An exposed β-strand edge offers backbone amides and carbonyls that water already satisfies. A binder has to replace that water with well-aligned hydrogen bonds while fitting its side chains among a mixture of greasy and polar neighbours. This is the problem posed by the DUF1795 domain-containing protein from Pantoea, here paired with a 63-residue minibinder. All structures are predicted, and every change in binding is a computed judgement of those structures, with nothing measured.

Target sequence: MNNTLLCVEGTLHFNEDVRTQYINIVMFKTGQQITINRSPIAAGRTLAEDISQQINNAEKILNNFKLIEMEEINNGDTFTDSIKVIYTFSPGPGTANRLWQVSYACQISEDKIINFTSVYPDEVSMENEINRLHHCVTNFKMNKI

Starting binder: NPDEEKTRDFTFIVVVKTKSGERVLVRIDVVKLYYAADEPVVESRARRAVAQATEQLLLQLNQ

Predicted complex (target, then binder):
């Protein structure tokens, strides 16, 4: 736990422990977006085990869930492991339409994952735009420290 | 130039509450939001994206 939150202009400081999360959203002119979030992974747990558990939980929570693809990706030097997941689900009970979600879970350290996610309104939209997400993931470069 | 596409960046700080009652402070940076030069309500598009992202985050946090 920490008591700071970094923003563009500086750092917020708190007099108490604060649980924080950081999300980036990239908006493209086509209306598509890439959401980037961070999640922990327990030391010694494999990315595959962690993602399999997330998929099992998603199946319990999401309406009409269907896993389409789960694939380990070689992303060169940047990530120690990467898993691409494609699944579909209905956005709410009683809705007929299905959303297509593509996520790249990319392990950057023993205990941290960065996730790149896009949600598409249909399979054709996903097929037309998925290379944008793939390119974003494969060209990701770590900041220097 | 009225035909030039423009972009904006937004930063939001949002508090979400988990199922167990824990409060999580979330910094959300919306980058390169594209809009037409004559579009009057750009911030609402950013706020919708933030709402969707926080709902997805809550699913993750409540696992």
């Amino acid at each position: 736990m920490n008591n700071t939150l970094l923003c563009v202009e500086g750092t917020l400081h708190f007099n108490e422990d604060v649980r924080t999360q950081y999300i980036n959203i990239v908006m493209f002119k086509t209306g598509q977006q890439i959401t980037i979030n961070r999640s922990p992974i327990a030391a010694g747990r494999t990315l595959a085990e962690d993602i399999s558990q997330q998929i099992n939980n998603a199946e319990k929570i999401l309406n009409n869930f269907k896993l389409i693809e789960m694939e380990e990706i070689n992303n060169g030097d940047t990530f120690t492991d990467s898993i691409k997941v494609i699944y579909t689900f209905s956005p709410g009970p009683g809705t007929a339409n299905r959303l297509w979600q593509v996520s790249y879970a990319c392990q950057i350290s023993e205990d941290k994952i960065i996730n790149f996610t896009s949600v598409y309104p249909d399979e054709v939209s996903m097929e037309n735009e998925i290379n944008r997400l793939h390119h974003c993931v494969t060209n990701f470069k770590m900041n220097k420290i | 130039n009225p035909d030039e596409e423009k972009t904006r960046d937004f930063t939001f700080i949002v508090v979400v509450k988990t199922k167990s009652g824990e409060r999580v402070l979330v910094r959300i940076d919306v980058v390169k939001l594209y809009y037409a030069a004559d579009e009057p309500v750009v911030e609402s598009r950013a706020r919708r994206a933030v709402a969707q992202a926080t709902e997805q985050l809550l699913l993750q946090l409540n696992q």

In the starting model, the binder's second strand pairs with the target from R19 to M27. The binder's helix lies across target I23, I25 and M27, and its first strand reaches target L5 and K29. Each design is made from the template, meaning the best sequence so far, and is compared with it.

If the starting binder is edited by Q60->L, it is predicted to bind about as strongly. The helix glutamine hydrogen-bonds to target N37, whereas leucine rests against target Q54, which binder Q63 now also touches. Added packing may offset the lost polar contact. The mutation is not kept.

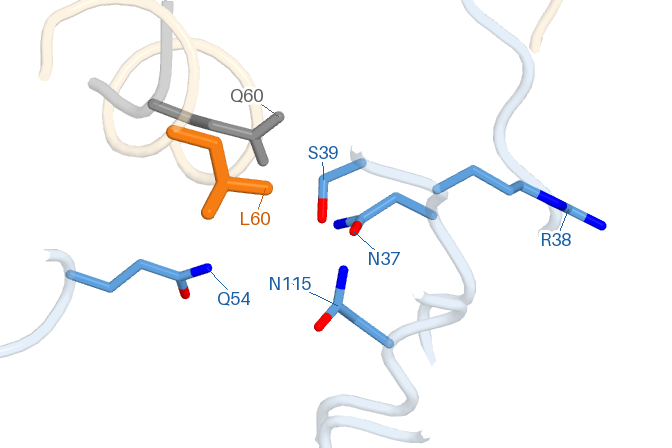
Q60->L near target N37, R38, S39 and Q54, with the old side chain in gray, the new one in orange and target residues in blue. Only one of the repeated predictions is pictured each time, with dashes for its possible hydrogen bonds; the text follows the consensus of the predictions, so the two can differ.

The modelled interaction between the target and the I28->M variant is essentially unaffected. Either side chain at this second-strand position lies against target I23 and I25. Elsewhere, binder L59 gains target L62, while binder I13, A49 and A53 give up contacts. The site appears to accept either hydrophobic shape, and the template keeps isoleucine.

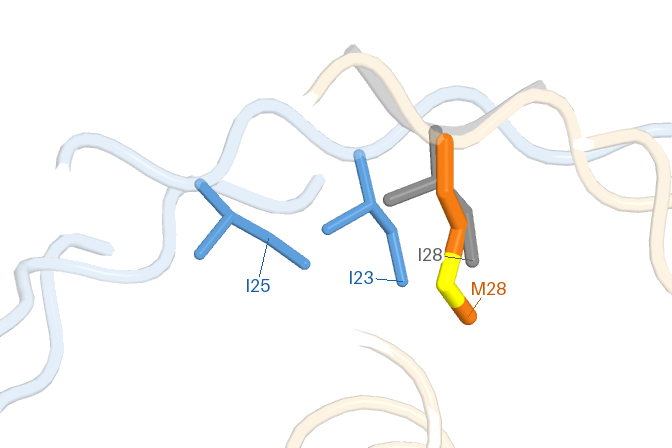
I28->M beside target I23 and I25.

Scoring R27->T suggests roughly unchanged binding to the target. In the middle of the paired strand, arginine stretches over target L5, L6, C7 and Y22 and hydrogen-bonds to the L6 backbone. Threonine retains only Y22 and the backbone pairing with target Q21 and I23. Its preference for strands may compensate for its shorter reach. Arginine stays.

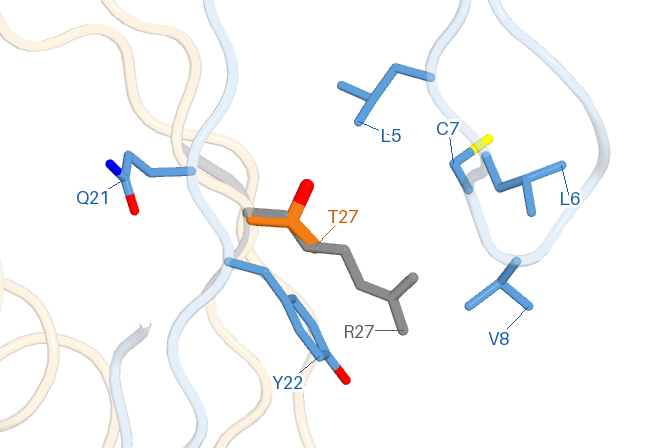
R27->T with target L5, L6, C7, Q21 and Y22.

With V31->Y, the binder is expected to hold the target about as strongly as before. Both residues pair through their backbone with target I25 and M27 and touch V26. Tyrosine adds hydrogen bonds to target Y22 and N24, while binder R27 loses its packing against target L6. The new bonds may only repay the cost of displacing water, and the template is unchanged.

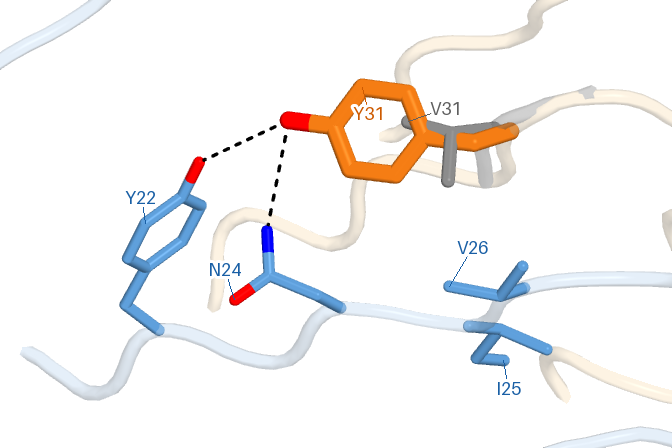
V31->Y among target Y22, N24, I25 and V26.

For the variant carrying L25->P and R27->D, the predicted interaction suffers. Proline has no amide hydrogen, and binder position 25 loses its backbone bond to target R19 along with its contact with L5. Aspartate keeps the strand pairing but cannot donate arginine's hydrogen bond to target L6. Since threonine is tolerated without that bond, proline is the likelier cause, though the new negative charge could also matter. Neither is kept.

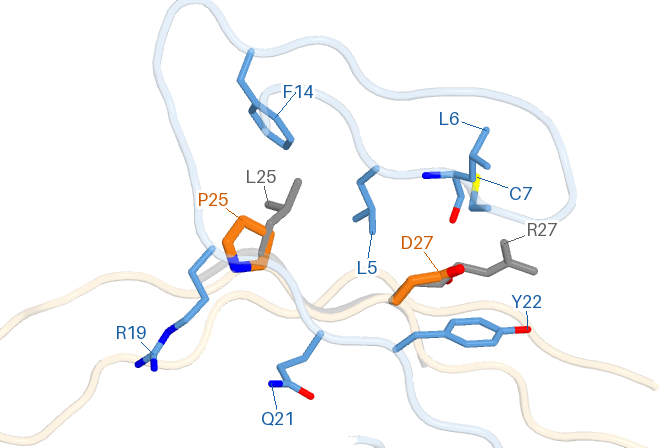
L25->P and R27->D with target L5, L6, F14, R19 and Y22.

Scoring V30->W points to poorer predicted binding. Tryptophan meets the same target residues as the strand valine, I25 and M27, and binder L33 gains a backbone bond to target M27. However, binder E5 loses its salt bridge to target K29, and binder L25 leaves target L5. The large, rigid ring may fit only by shifting other parts of the interface. The template retains valine.

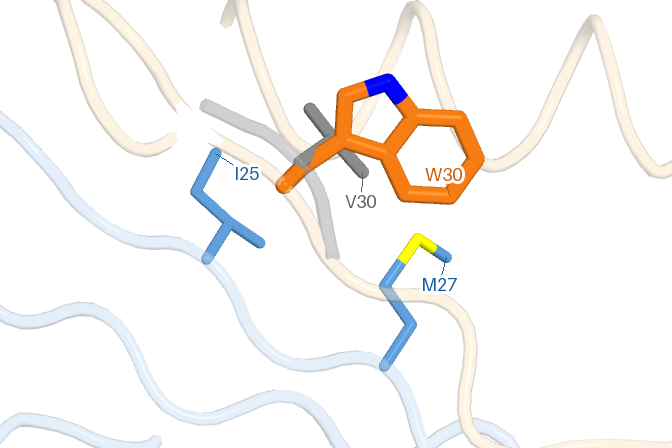
V30->W against target I25 and M27.

If the binder takes L33->V and L57->R together, it is predicted to bind less strongly. In the template, strand residue L33 touches target M27, and helix residue L57 covers target Q21 and I23. The variant cannot be placed reliably, so its contacts are unknown. A charge beside the nonpolar I23 is a plausible penalty, but cannot be separated from the shortening at position 33. Both mutations are dropped.

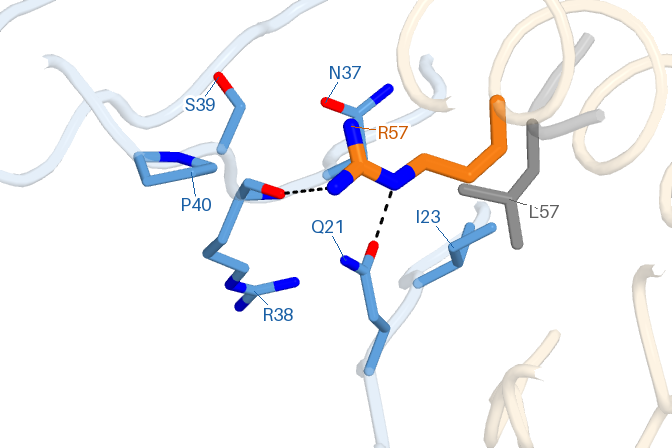
L57->R near target Q21, I23, N37 and R38.

The computed interaction between the target and the V26->F, I28->L variant suffers badly. The original residues lie on the same face of the binder strand and together cover target Q21, I23 and I25. No dependable bound arrangement emerges for the variant. Replacing neighbouring β-branched residues may weaken the strand, or phenylalanine may crowd this face, but either explanation is conjecture. The template stands.

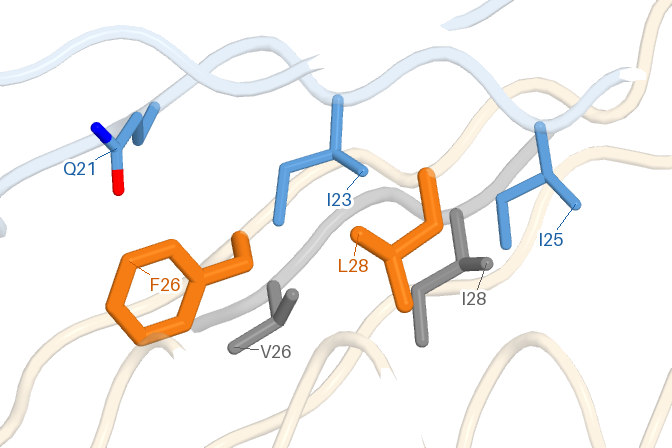
V26->F and I28->L alongside target Q21, I23 and I25.

Scoring I13->M suggests that binding stays about the same. This first-strand residue touches target L5 as either isoleucine or methionine, and the other contacts hold steady. The position seems indifferent to the choice between these similarly sized nonpolar groups, and isoleucine remains.

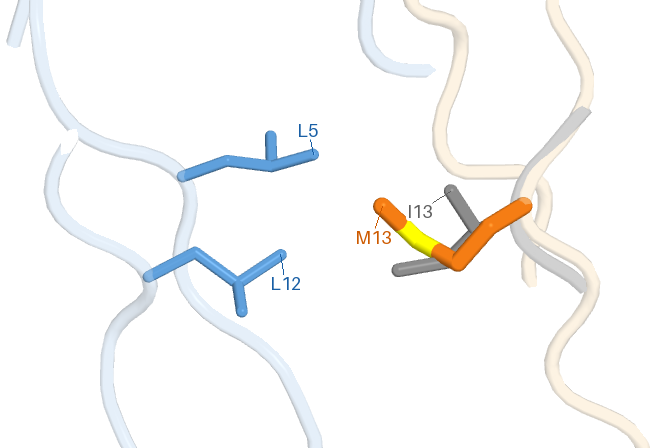
I13->M next to target L5 and L12.

Edited by D9->E and V30->M, the binder is predicted to bind far more strongly. Position 9, on the first strand, has no lasting target contact in either form. Methionine lies on target I25 and M27, as valine does. Further along, binder K32 now touches target M27, and binder L33 trades packing on M27 for a backbone bond to it and contact with target F28. Binder I13 and L25 let go of target L5.

A flexible methionine may fill this patch without the strain inferred for tryptophan, which also extends the pairing but loses the salt bridge to target K29. Neither mutation is tested alone, so the credit belongs to the pair, and both enter the template.

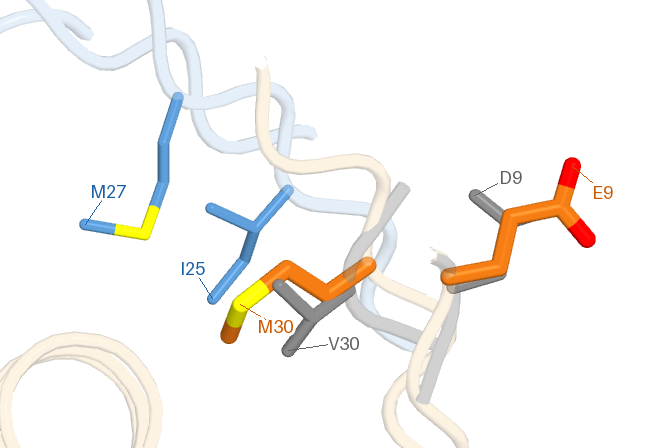
V30->M and D9->E, with target I25 and M27.

Scoring R27->H on this new template suggests much poorer binding. Arginine here hydrogen-bonds to the backbone of target L6 and lies against C7 and Y22, while the histidine variant yields no trustworthy complex. Lost reach alone is an unconvincing reason, because threonine is tolerated in the earlier template. The ring shape or the changed background may matter. Arginine is retained.

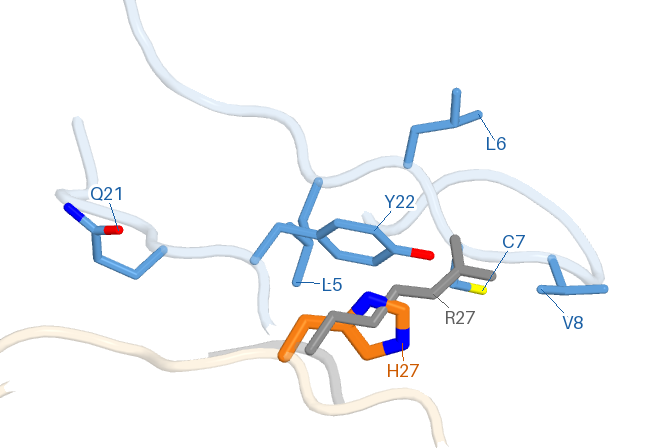
R27->H with target L5, L6, C7, Q21 and Y22.

If L33->P and Y35->T are introduced, the binder is expected to bind much less strongly. At this end of the second strand, proline still touches target F28 and also meets M27, but cannot donate leucine's backbone hydrogen bond to M27. Threonine loses tyrosine's contact with target K29, and binder I28 slips off target I23. Either mutation could loosen the strand's end, and neither is carried forward.

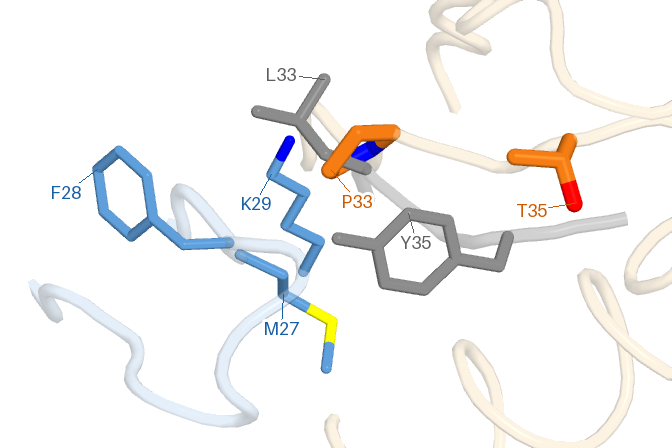
L33->P and Y35->T beside target M27, F28 and K29.

The predicted interaction between the target and the E5->P variant suffers greatly. The first-strand glutamate forms a salt bridge with target K29, whereas proline makes no persistent contact. Binder Y35 also loses that lysine. The charge pair probably helps organise this corner, although proline may additionally distort the binder's own strand. Glutamate stays.

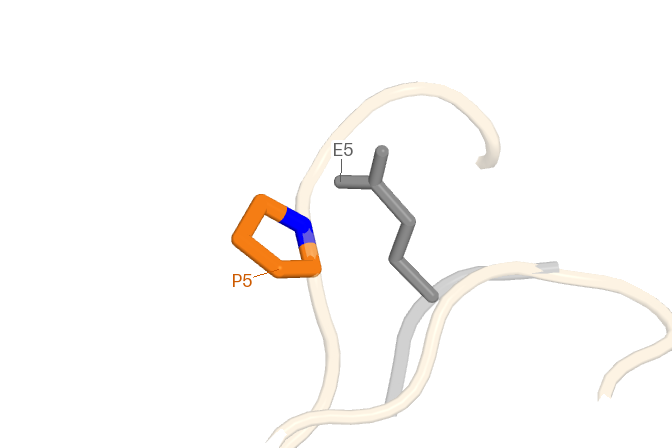
E5->P, with the old binder laid onto the new pose and no target residue near enough to draw.

Scoring L57->Q with L61->A gives a prediction of far poorer binding. On the helix, glutamine keeps leucine's contact with target I23 but loses Q21. Binder L61 only grazes target R19 and Q21, and alanine has no stable contact. Thinner nonpolar cover over the target strand may explain the loss, in line with the design containing L57->R, though neither isolates position 57. Both leucines remain.

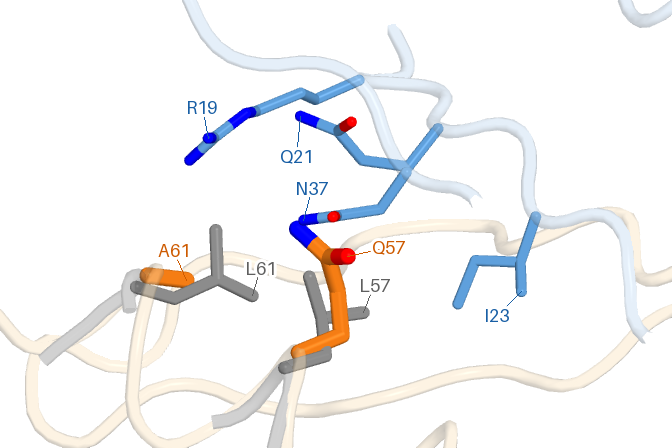
L57->Q and L61->A near target R19, Q21, I23 and N37.

With V31->S, the binder is predicted to bind far less strongly. The backbone bonds to target I25 and M27 survive, so the residue's own contacts do not explain the drop. Nearby contacts rearrange: binder E5 and Y35 stop packing against target K29 as binder Y34 moves in, and binder R45 replaces K32 against target M27. Serine favours strands less than valine or the previously tolerated tyrosine, so it may leave this segment less firmly shaped. It is not kept.

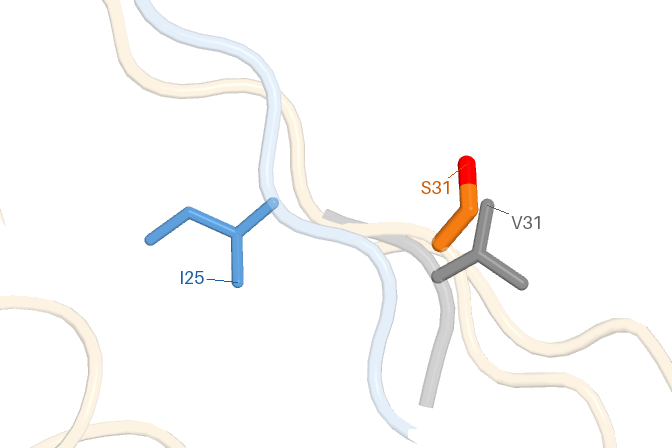
V31->S next to target I25.

The modelled interaction suffers in the variant combining L25->P and L33->Q. Proline again removes the backbone bond to target R19, and its packing shifts from target F14 to T20. Glutamine preserves the bond to target M27 and the contact with F28, and adds K29. Both designs with proline at position 25 fare worse, which suggests fraying at this end of the pairing, though each has a second mutation. The template is unchanged.

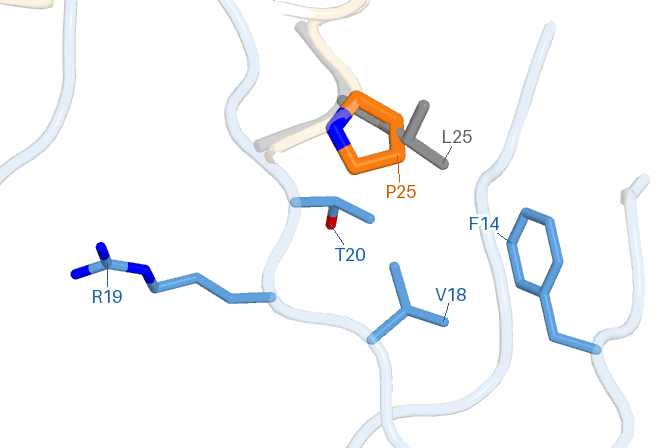
L25->P among target F14, V18, R19 and T20.

Scoring K32->A suggests better binding to the target. Alanine keeps the strand lysine's contact with target M27, while on the binder helix R45 reaches that same methionine and Q52 meets target V119. Trimming a long, charged side chain may let the helix settle closer to this nonpolar surface. The mutation joins the template.

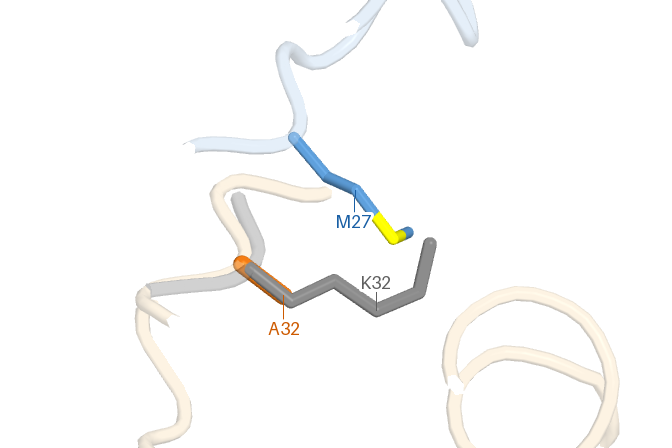
K32->A against target M27.

The best design overall carries D9->E, V30->M and K32->A. It is predicted to bind far better than the starting binder, and its interface is modelled with confidence.

Final binder: NPDEEKTREFTFIVVVKTKSGERVLVRIDMVALYYAADEPVVESRARRAVAQATEQLLLQLNQ

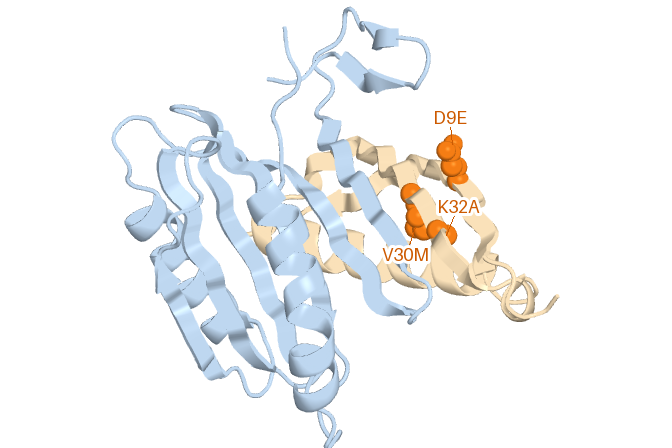
The whole final complex, with the target in pale blue, the binder in pale orange and side chains that differ from the start as orange spheres.

The predictions favour a binder that continues the target's sheet, with binder positions 25, 27, 29, 31 and 33 pairing along the target backbone from R19 to K29. These positions appear to need an amide hydrogen and a side chain comfortable in a strand. Valine or tyrosine serves at 31 and arginine or threonine at 27, although tyrosine and threonine are tested only in the starting background.

Over target I23, I25 and M27, the favoured side chains are nonpolar and modest in bulk: valine at binder position 26, isoleucine or methionine at 28, methionine at 30 (seen only with glutamate at 9), alanine at 32 and leucine at 57. At the ends, binder E5 and E22 supply negative charges for target K29 and R19, with binder Y35 also resting on the lysine.

The predictions argue against proline at binder position 5, histidine at 27, tryptophan at 30 and serine at 31. On the less direct evidence of paired mutations, they also discourage proline at 25 or 33, an aromatic ring at 26, and a polar or charged residue at 57.